# Mutations in a minibinder against a Streptomyces DUF6924 protein

The starting design was a helical minibinder of 94 residues, modelled with its second and third helices lying against a DUF6924 domain-containing protein from Streptomyces. Every structure and binding effect described here was computed, and none was measured.

Target sequence, possibly one domain of the protein: MSEGLATRGEFDAVVIRTDYTDERAWRALAATLPPHVHVVDDPSWSGATVDRVLTATRDAEDLSVVFLADTTTTHSRPPALLAVTTLTREDCEDAEDHARLTESGPTFRTTPAGVPDIHANLSLGNLGFEEYAAWAGESPDGVYRSA

Starting binder: HLSEEEALELFDIIEVLSEEYKEKIKELIAEADKAGDNPLHLKKLKKLKDEREAKKDEARELRKNGYVYDALDTLVNVFYTVESIVDNLPPEPR

Folding the sequences together gives this model.
Amino acid sequence: MSEGLATRGEFDAVVIRTDYTDERAWRALAATLPPHVHVVDDPSWSGATVDRVLTATRDAEDLSVVFLADTTTTHSRPPALLAVTTLTREDCEDAEDHARLTESGPTFRTTPAGVPDIHANLSLGNLGFEEYAAWAGESPDGVYRSA
Amino acid sequence: HLSEEEALELFDIIEVLSEEYKEKIKELIAEADKAGDNPLHLKKLKKLKDEREAKKDEARELRKNGYVYDALDTLVNVFYTVESIVDNLPPEPR
């Protein structure tokens, strides 16, 4: 498990900072995160790709989604975190099955307030990633907001 | 900044508050079992319940052995993570 994830509490949602170009914007975002969110704020993650993040989180078996604070997050109003499914192509029987399970995309954008909602429901198998991705797509700006 | 006495007092308060979640988790499990349409959700709820109780027992054992601040940290973690998950689960899928 990569540095910064080893101290994650077993049930914590995870936000990984991948944009390190604007500390003030980051601090403002971090202040809006719920207290139970595990935050990875280490410059070694600067510019990390989704694939690198998924590789690093593979050993966290109970982690169904990871949230990235990337360049888009820093420049969006309100900040829009990138929700990334931990389901990889390798976890599926074939490419068709993976495509179906990610039919609305392997990622979607969410407000920080959406993190507890998404984390809880995906982690406990109550809702699917594709449902949240579809709901984000219904928003004019493509950003999921909890009801 | 907390004294040991203050940390124990806070531990007791949080434990009382956390007890309400025991019944809520039981209700979620009963509802998922009755519905019968999402066996994965039921399995994960039961796992969450068991892990919650194990973490609370861990906190109590730490307290019993004199590791007061570690006990409080463990119990606070349960309250802010597991109980928060429970608060974000609707009675049925969206």
């Amino acid at each position: 498990m990569s540095e910064g994830l080893a101290t994650r509490g077993e049930f914590d949602a995870v936000v990984i900072r991948t944009d390190y170009t604007d500390e003030r914007a980051w601090r403002a975002l971090a202040a809006t995160l719920p207290p139970h969110v595990h935050v990875v704020d280490d410059p070694s993650w600067s510019g990390a790709t989704v694939d690198r993040v998924l590789t690093a989180t593979r050993d966290a078996e109970d982690l169904s989604v990871v949230f990235l604070a990337d360049t888009t997050t820093t420049h969006s109003r309100p900040p829009a975190l990138l929700a990334v499914t931990t389901l990889t192509r390798e976890d599926c029987e074939d490419a068709e099955d993976h495509a179906r399970l990610t039919e609305s995309g392997p990622t979607f954008r969410t407000t920080p307030a959406g993190v507890p909602d998404i984390h809880a429901n995906l982690s406990l198998g109550n809702l699917g990633f594709e449902e949240y991705a579809a709901w984000a797509g219904e928003s004019p700006d493509g950003v999921y907001r909890s009801a | 900044h907390l004294s040991e006495e203050e940390a124990l007092e806070l531990f007791d308060i949080i434990e009382v508050l956390s007890e309400e979640y025991k019944e809520k988790i039981k209700e979620l499990i009963a509802e998922a079992d009755k519905a019968g349409d999402n066996p994965l959700h039921l399995k994960k709820l039961k796992k969450l319940k068991d892990e919650r109780e194990a973490k609370k027992d861990e906190a109590r054992e730490l307290r019993k052995n004199g590791y007061v601040y570690d006990a409080l940290d463990t119990l606070v973690n349960v309250f802010y993570t597991v109980e928060s998950i429970v608060d974000n689960l609707p009675p049925e899928p969206r």

From helix 2, the binder's H41 and K44 hydrogen-bonded to the target backbone at L124 and S123. Binder K47 paired with target D62, L48 lay against target F11 and L124, and E51 sat on F11 near target E10 and D62. From helix 3, Y80, T81 and S84 covered target P35 and H36, while I85, N88 and the loop residue L89 followed the target's helical stretch from P116 to L124. The binder's last residue, R94, reached target D117.

1. The mutant with H to T at position 41 and Y to V at position 80 was predicted to grip the target far less tightly than the start. Binder H41 had rested on target L124, G125 and N126, and Y80 on target P35. With both rings replaced by short, branched side chains, the binder could not be placed reliably. Lost surface coverage was a plausible cause, though neither mutation could be blamed individually.

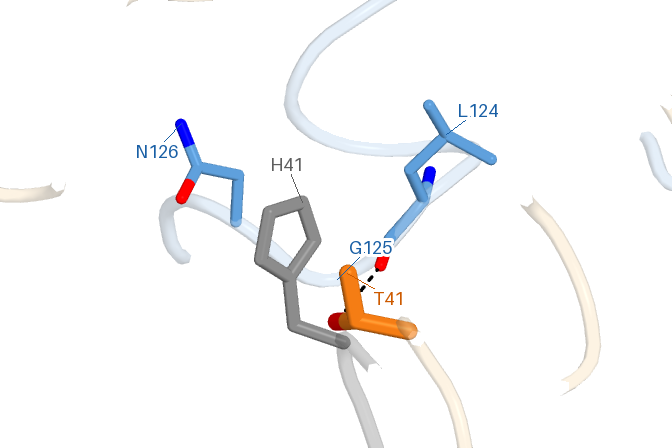
H to T at position 41 beside target L124, G125 and N126, with the old side chain gray, the new one orange and target residues blue. Throughout, dashed lines are the polar contacts of just the one model drawn; some don't hold up in repeat predictions, and the text doesn't count them.

2. With V to N at position 82 and R to V at position 94, the modelled binder seemed to bind much less strongly, and no dependable binding geometry emerged. Binder V82 had touched target F11, while R94 had made a salt bridge to target D117, a hydrogen bond to Y144 and contacts with L127 and W135. Either a polar amide beside F11 or the loss of the arginine could have been responsible.

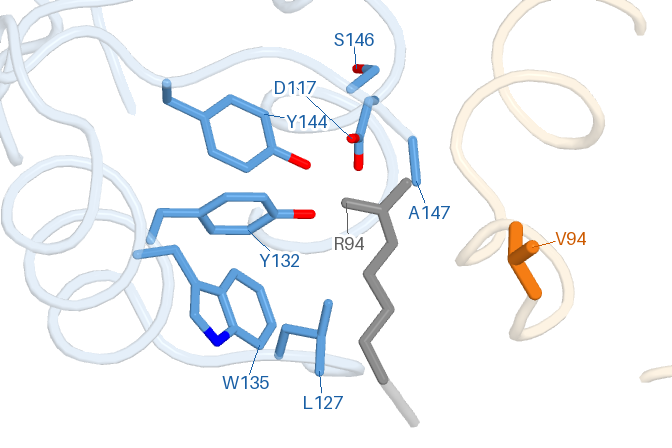
R to V at position 94, laid onto the earlier design's pose, near target D117, L127, W135 and Y144.

3. When Y to T at position 80 and N to I at position 88 were introduced, the predicted verdict was a large impairment. Binder T80 hydrogen-bonded to target H36, and I88 still met target P116 and D117, but the backbone hydrogen bond with N121 was gone. The binder also shifted, taking its L48, E51 and V82 off target F11, which may have mattered more than either local change.

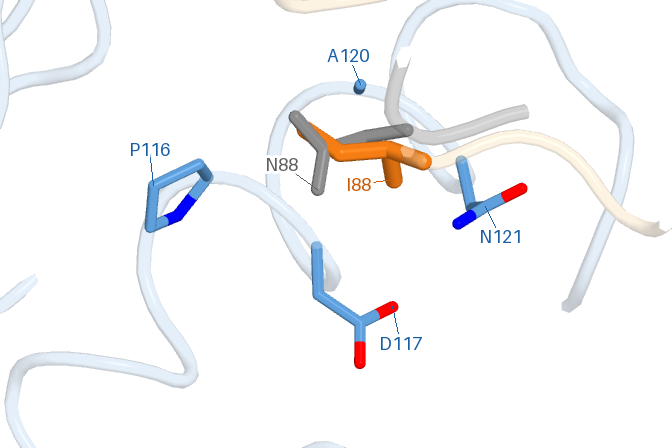
N to I at position 88, with target P116, D117, A120 and N121.

4. Modelled alone, L to F at position 45 appeared to impair binding severely. Binder L45 had only grazed target L124, yet the mutant had no trustworthy placement on the target. That faint contact explained little; perhaps the larger ring could not fit without disturbing its neighbours. The start remained the working design.

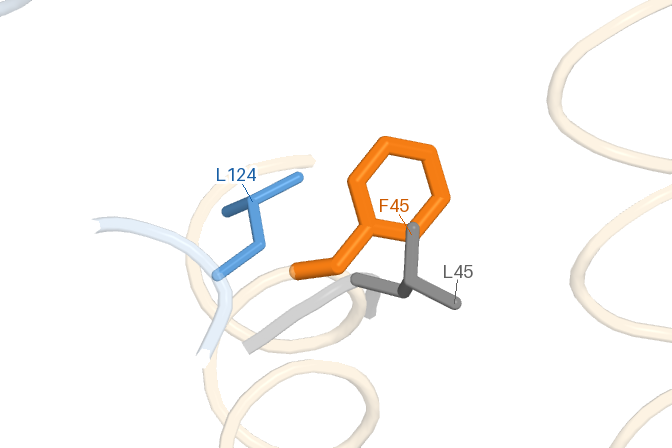
L to F at position 45, laid onto the earlier design's pose, beside target L124.

5. Together, V to A at position 76 and T to L at position 81 rendered the binder more potent in the prediction, and both were carried forward. Position 76 had no lasting target contact in either form, and L81 covered target F11 and H36 as threonine had. Elsewhere, binder K44 and K47 gained salt bridges to target D62 and E10 respectively, I85 reached F11, and E51 no longer sat close to D62. Binder L48 lost target L124, and V82 lost F11. Better charge pairing may have outweighed those losses, but the credit could not be assigned to one mutation.

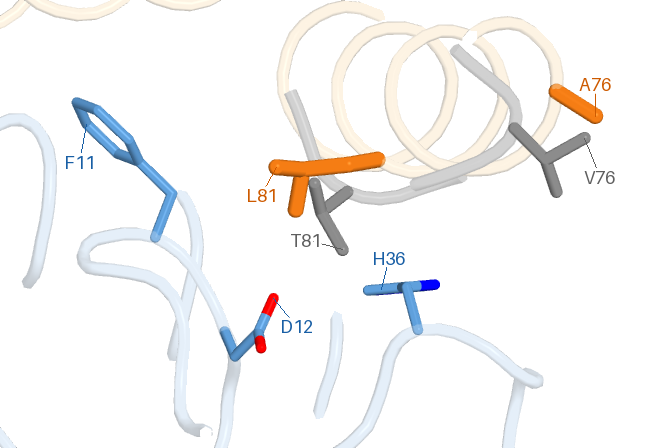
T to L at position 81 and V to A at position 76, with target F11, D12 and H36.

6. The form with E to Y at position 51 was computed to grip the target more tightly, and it became the working design. Glutamate had touched only target F11, whereas tyrosine lay against both E10 and F11, and binder K47 now packed against target D62. The likely explanation was that an acidic patch with an exposed phenylalanine suited a neutral aromatic ring better than another carboxylate.

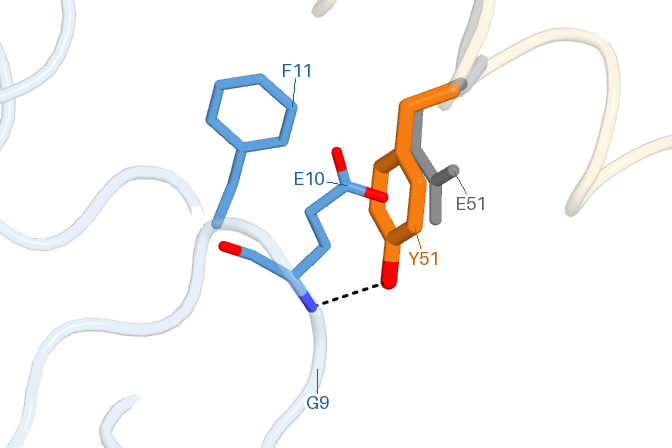
E to Y at position 51, beside target G9, E10 and F11.

7. The mutant with L to T at position 81 and E to Q at position 92 seemed, in the model, to bind more strongly than the working design, and replaced it. The restored T81 kept target F11 and hydrogen-bonded to D12, giving up H36, which binder Y80 now touched. Position 92 made no persistent contact before or after, although removing a negative charge might help against an acidic target. Since leucine had both arrived and left in improved double mutants, neither residue was established as better at position 81.

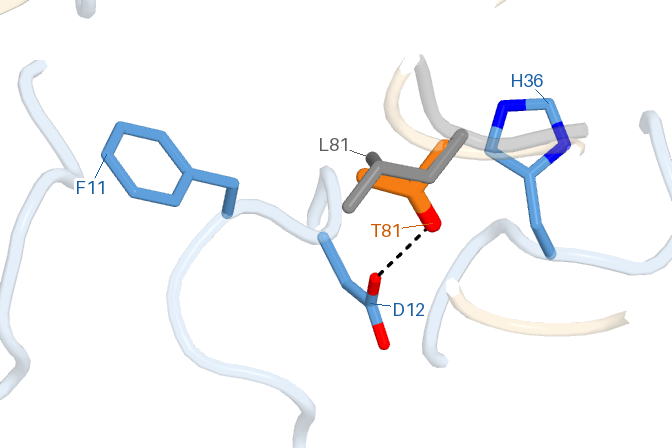
L to T at position 81, with target F11, D12 and H36.

8. For Y to M at position 80, the computed verdict was essentially no change. Methionine kept the tyrosine's contact with target H36 and added P35, suggesting that a long, flexible side chain could cover this spot about as well as a ring. The working design kept Y80.

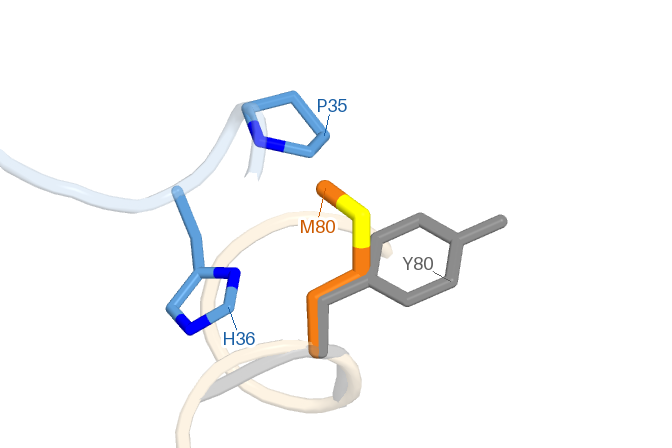
Y to M at position 80, beside target P35 and H36.

9. The next model carried I to Y at position 85, which appeared to impair binding greatly. Isoleucine had fitted among target F11, A120 and L124. Tyrosine kept these, reached target H119 and S123, and hydrogen-bonded to H119 and the F11 backbone. However, binder Y51 lost its packing and backbone hydrogen bond with target E10, and T81 came off F11. The bulkier ring probably made its contacts by displacing its neighbours.

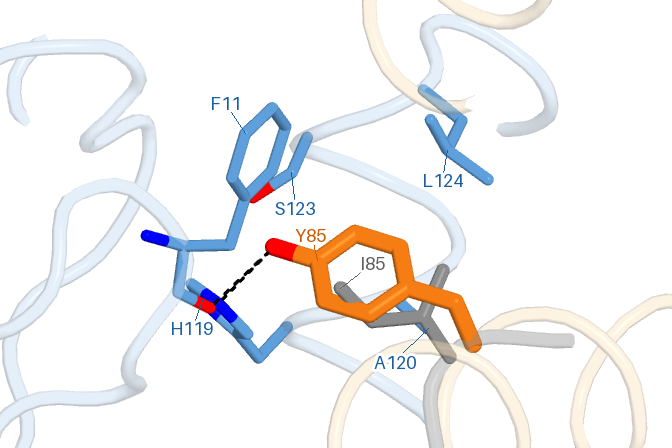
I to Y at position 85, among target F11, H119, A120, S123 and L124.

10. Changing P to K at position 90 left the binder neither more nor less potent in the prediction. Proline had only brushed target N121 and N126. Lysine made backbone hydrogen bonds with both, formed a salt bridge to target D117 and lay against L127 and Y132. The added contacts did not explain the flat result, though a more flexible loop might have offset them. P90 stayed.

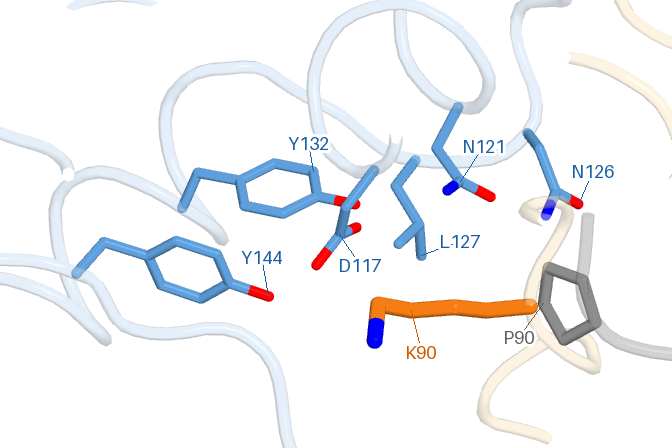
P to K at position 90, with target D117, N121, N126, L127 and Y132.

11. With N to A at position 38 and L to I at position 89, the binder was expected to grip less tightly. Alanine lost the hydrogen bond from binder N38 to the backbone of target G125. I89 kept the leucine's contacts with target A120, N121 and L124 and added N126. The missing hydrogen bond was the more visible suspect, but altered branching at position 89 could not be excluded.

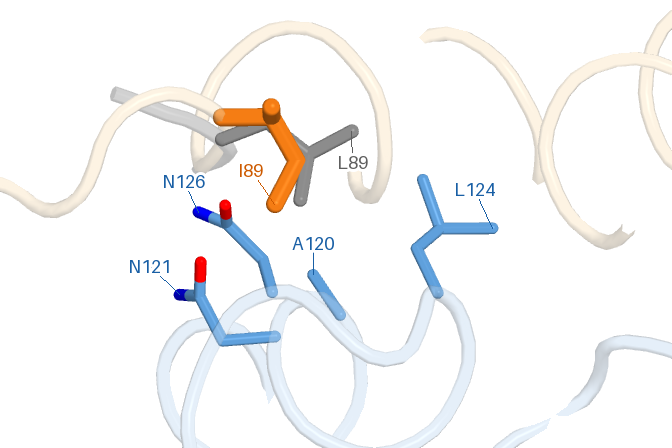
L to I at position 89, beside target A120, N121, L124 and N126.

12. The mutant combining L to F at position 48 and Y to N at position 51 seemed, as modelled, to bind far less strongly than the working design. Binder F48 still met target F11 and L124, N51 touched F11 and hydrogen-bonded to E10, and binder R52 gained a salt bridge to E10. Against that, K44 and K47 lost their respective salt bridges to target D62 and E10, and K47 left F11. The pair apparently unsettled the way helix 2 met the acidic patch.

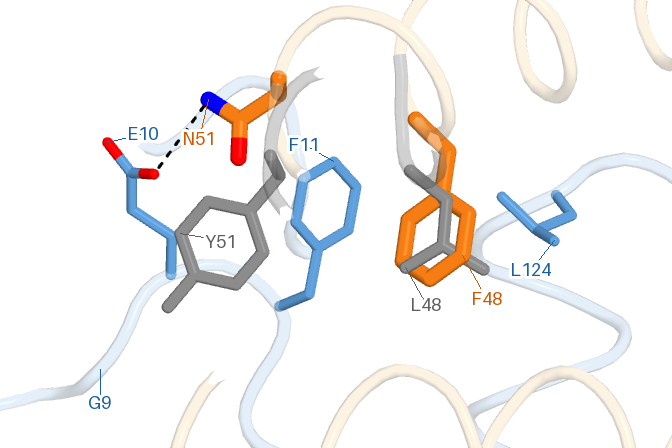
Y to N at position 51 and L to F at position 48, with target G9, E10, F11 and L124.

13. When L to M at position 40 was introduced, the prediction was for no real change. Leucine had rested on target G125, while methionine only skimmed L124. The G125 contact therefore seemed to contribute little, and L40 was retained.

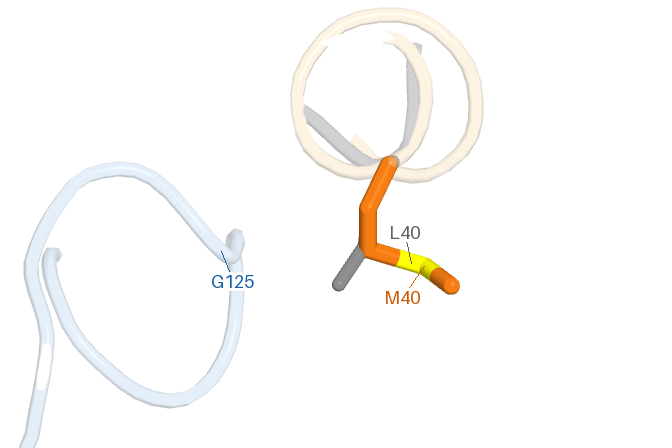
L to M at position 40, near target G125.

14. Modelled together, K to F at position 44 and L to W at position 45 appeared to weaken binding drastically, leaving no credible docked arrangement. Binder K44 had paired with target D62 and leaned on L124, which L45 touched only lightly. Phenylalanine could not replace the salt bridge, and tryptophan put a large ring where mutant 4 had already fared badly with one. Either might have sufficed.

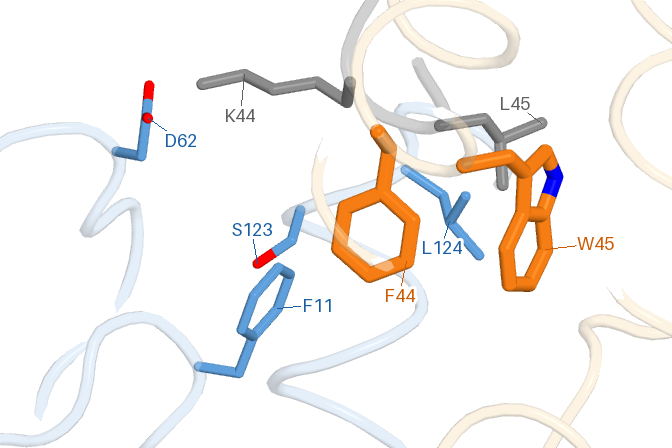
K to F at position 44 and L to W at position 45, with target F11, D62, S123 and L124.

15. The pairing of H to F at position 41 and V to S at position 68 left predicted potency about where it was. Histidine had hydrogen-bonded to the backbone of target L124 and covered G125 and N126; phenylalanine packed against L124 and N126 without that bond. Position 68 had no stable target contact in either form. Neither mutation was kept.

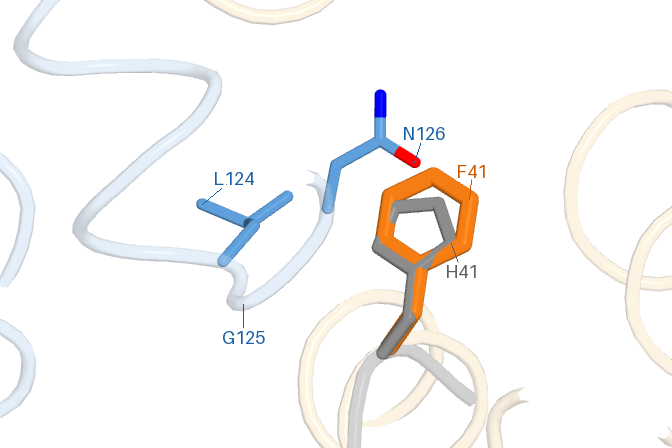
H to F at position 41, beside target L124, G125 and N126.

16. The form with E to K at position 5 and H to F at position 41 was computed to grip about as tightly as the working design, which stayed unchanged. Position 5, in helix 1, did not engage the target with either charge. Binder F41 again gave up the histidine's hydrogen bond, this time lying across target L124, G125 and N126.

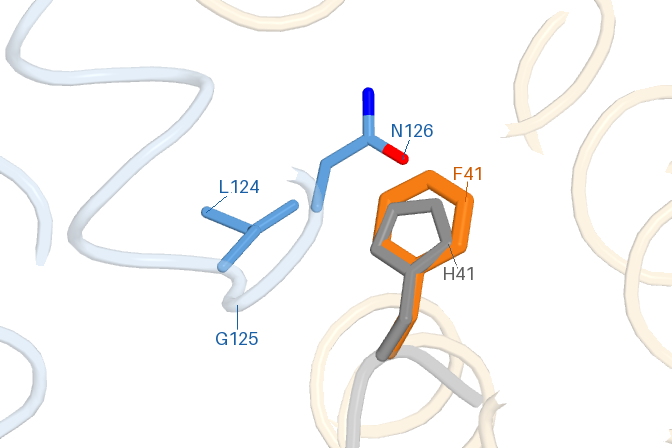
Target L124, G125 and N126 around the H to F mutation at binder position 41.

17. With I to K at position 85 and L to K at position 89, the modelled binder seemed to bind far less strongly and could not be positioned with any certainty. Both original residues had packed against target A120 and L124, with I85 also on F11 and L89 on N121. Burying two charges against this largely nonpolar surface was presumably too costly.

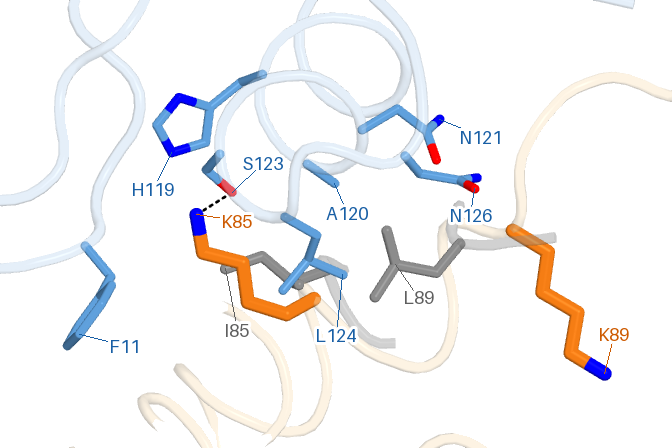
I to K at position 85 and L to K at position 89, with target F11, A120, N121 and L124.

18. For H to F at position 41 on its own, the predicted verdict was no appreciable change, and H41 stayed. Phenylalanine covered target L124, G125 and N126, while binder L45 gained contact with L124 and L89 lost it. Ring packing apparently could stand in for the histidine's hydrogen bond.

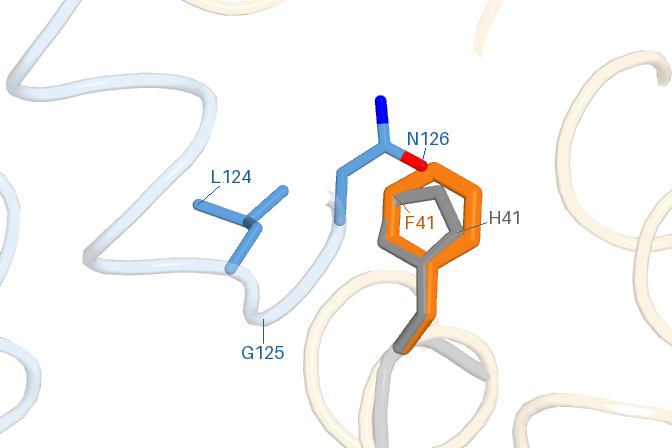
H to F at position 41, shown with target L124, G125 and N126.

The best design overall was mutant 7, predicted to bind far better than the start and with a confidently modelled interface. It carried E to Y at position 51, V to A at position 76 and E to Q at position 92, with position 81 back at threonine. Of these three mutations, only the first was tested alone.

Final binder: HLSEEEALELFDIIEVLSEEYKEKIKELIAEADKAGDNPLHLKKLKKLKDYREAKKDEARELRKNGYVYDALDTLANVFYTVESIVDNLPPQPR

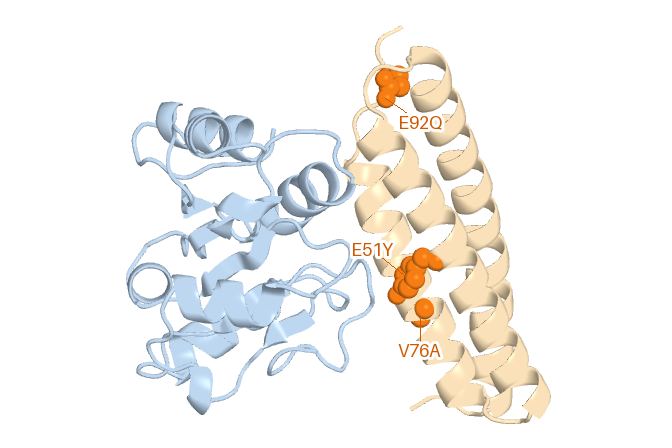
The whole final complex, with the target pale blue, the binder pale orange and the side chains that differ from the start as orange spheres.

The predictions favored a binder that covered target F11, A120 and L124 with medium-sized aliphatic side chains, here L48, I85 and L89. Beside this core, they favored lysines at binder positions 44 and 47 facing the target's acidic E10, E61 and D62, and tyrosine over glutamate at position 51. Hydrogen bonds lined the edges, from binder N38, T81, S84 and N88 to target G125, D12, H36 and N121 respectively. Position 41 accepted either histidine or phenylalanine, and methionine at 40 or 80 and lysine at 90 were tolerated without gain.

The models argued against aromatic bulk at binder positions 45 and 85, against lysines at 85 and 89 together, and against combinations that pulled helix 2 off target F11 or broke its lysine salt bridges. Extra contacts at one residue did not by themselves improve predicted binding, so each side chain had to be judged along with its effect on its neighbours.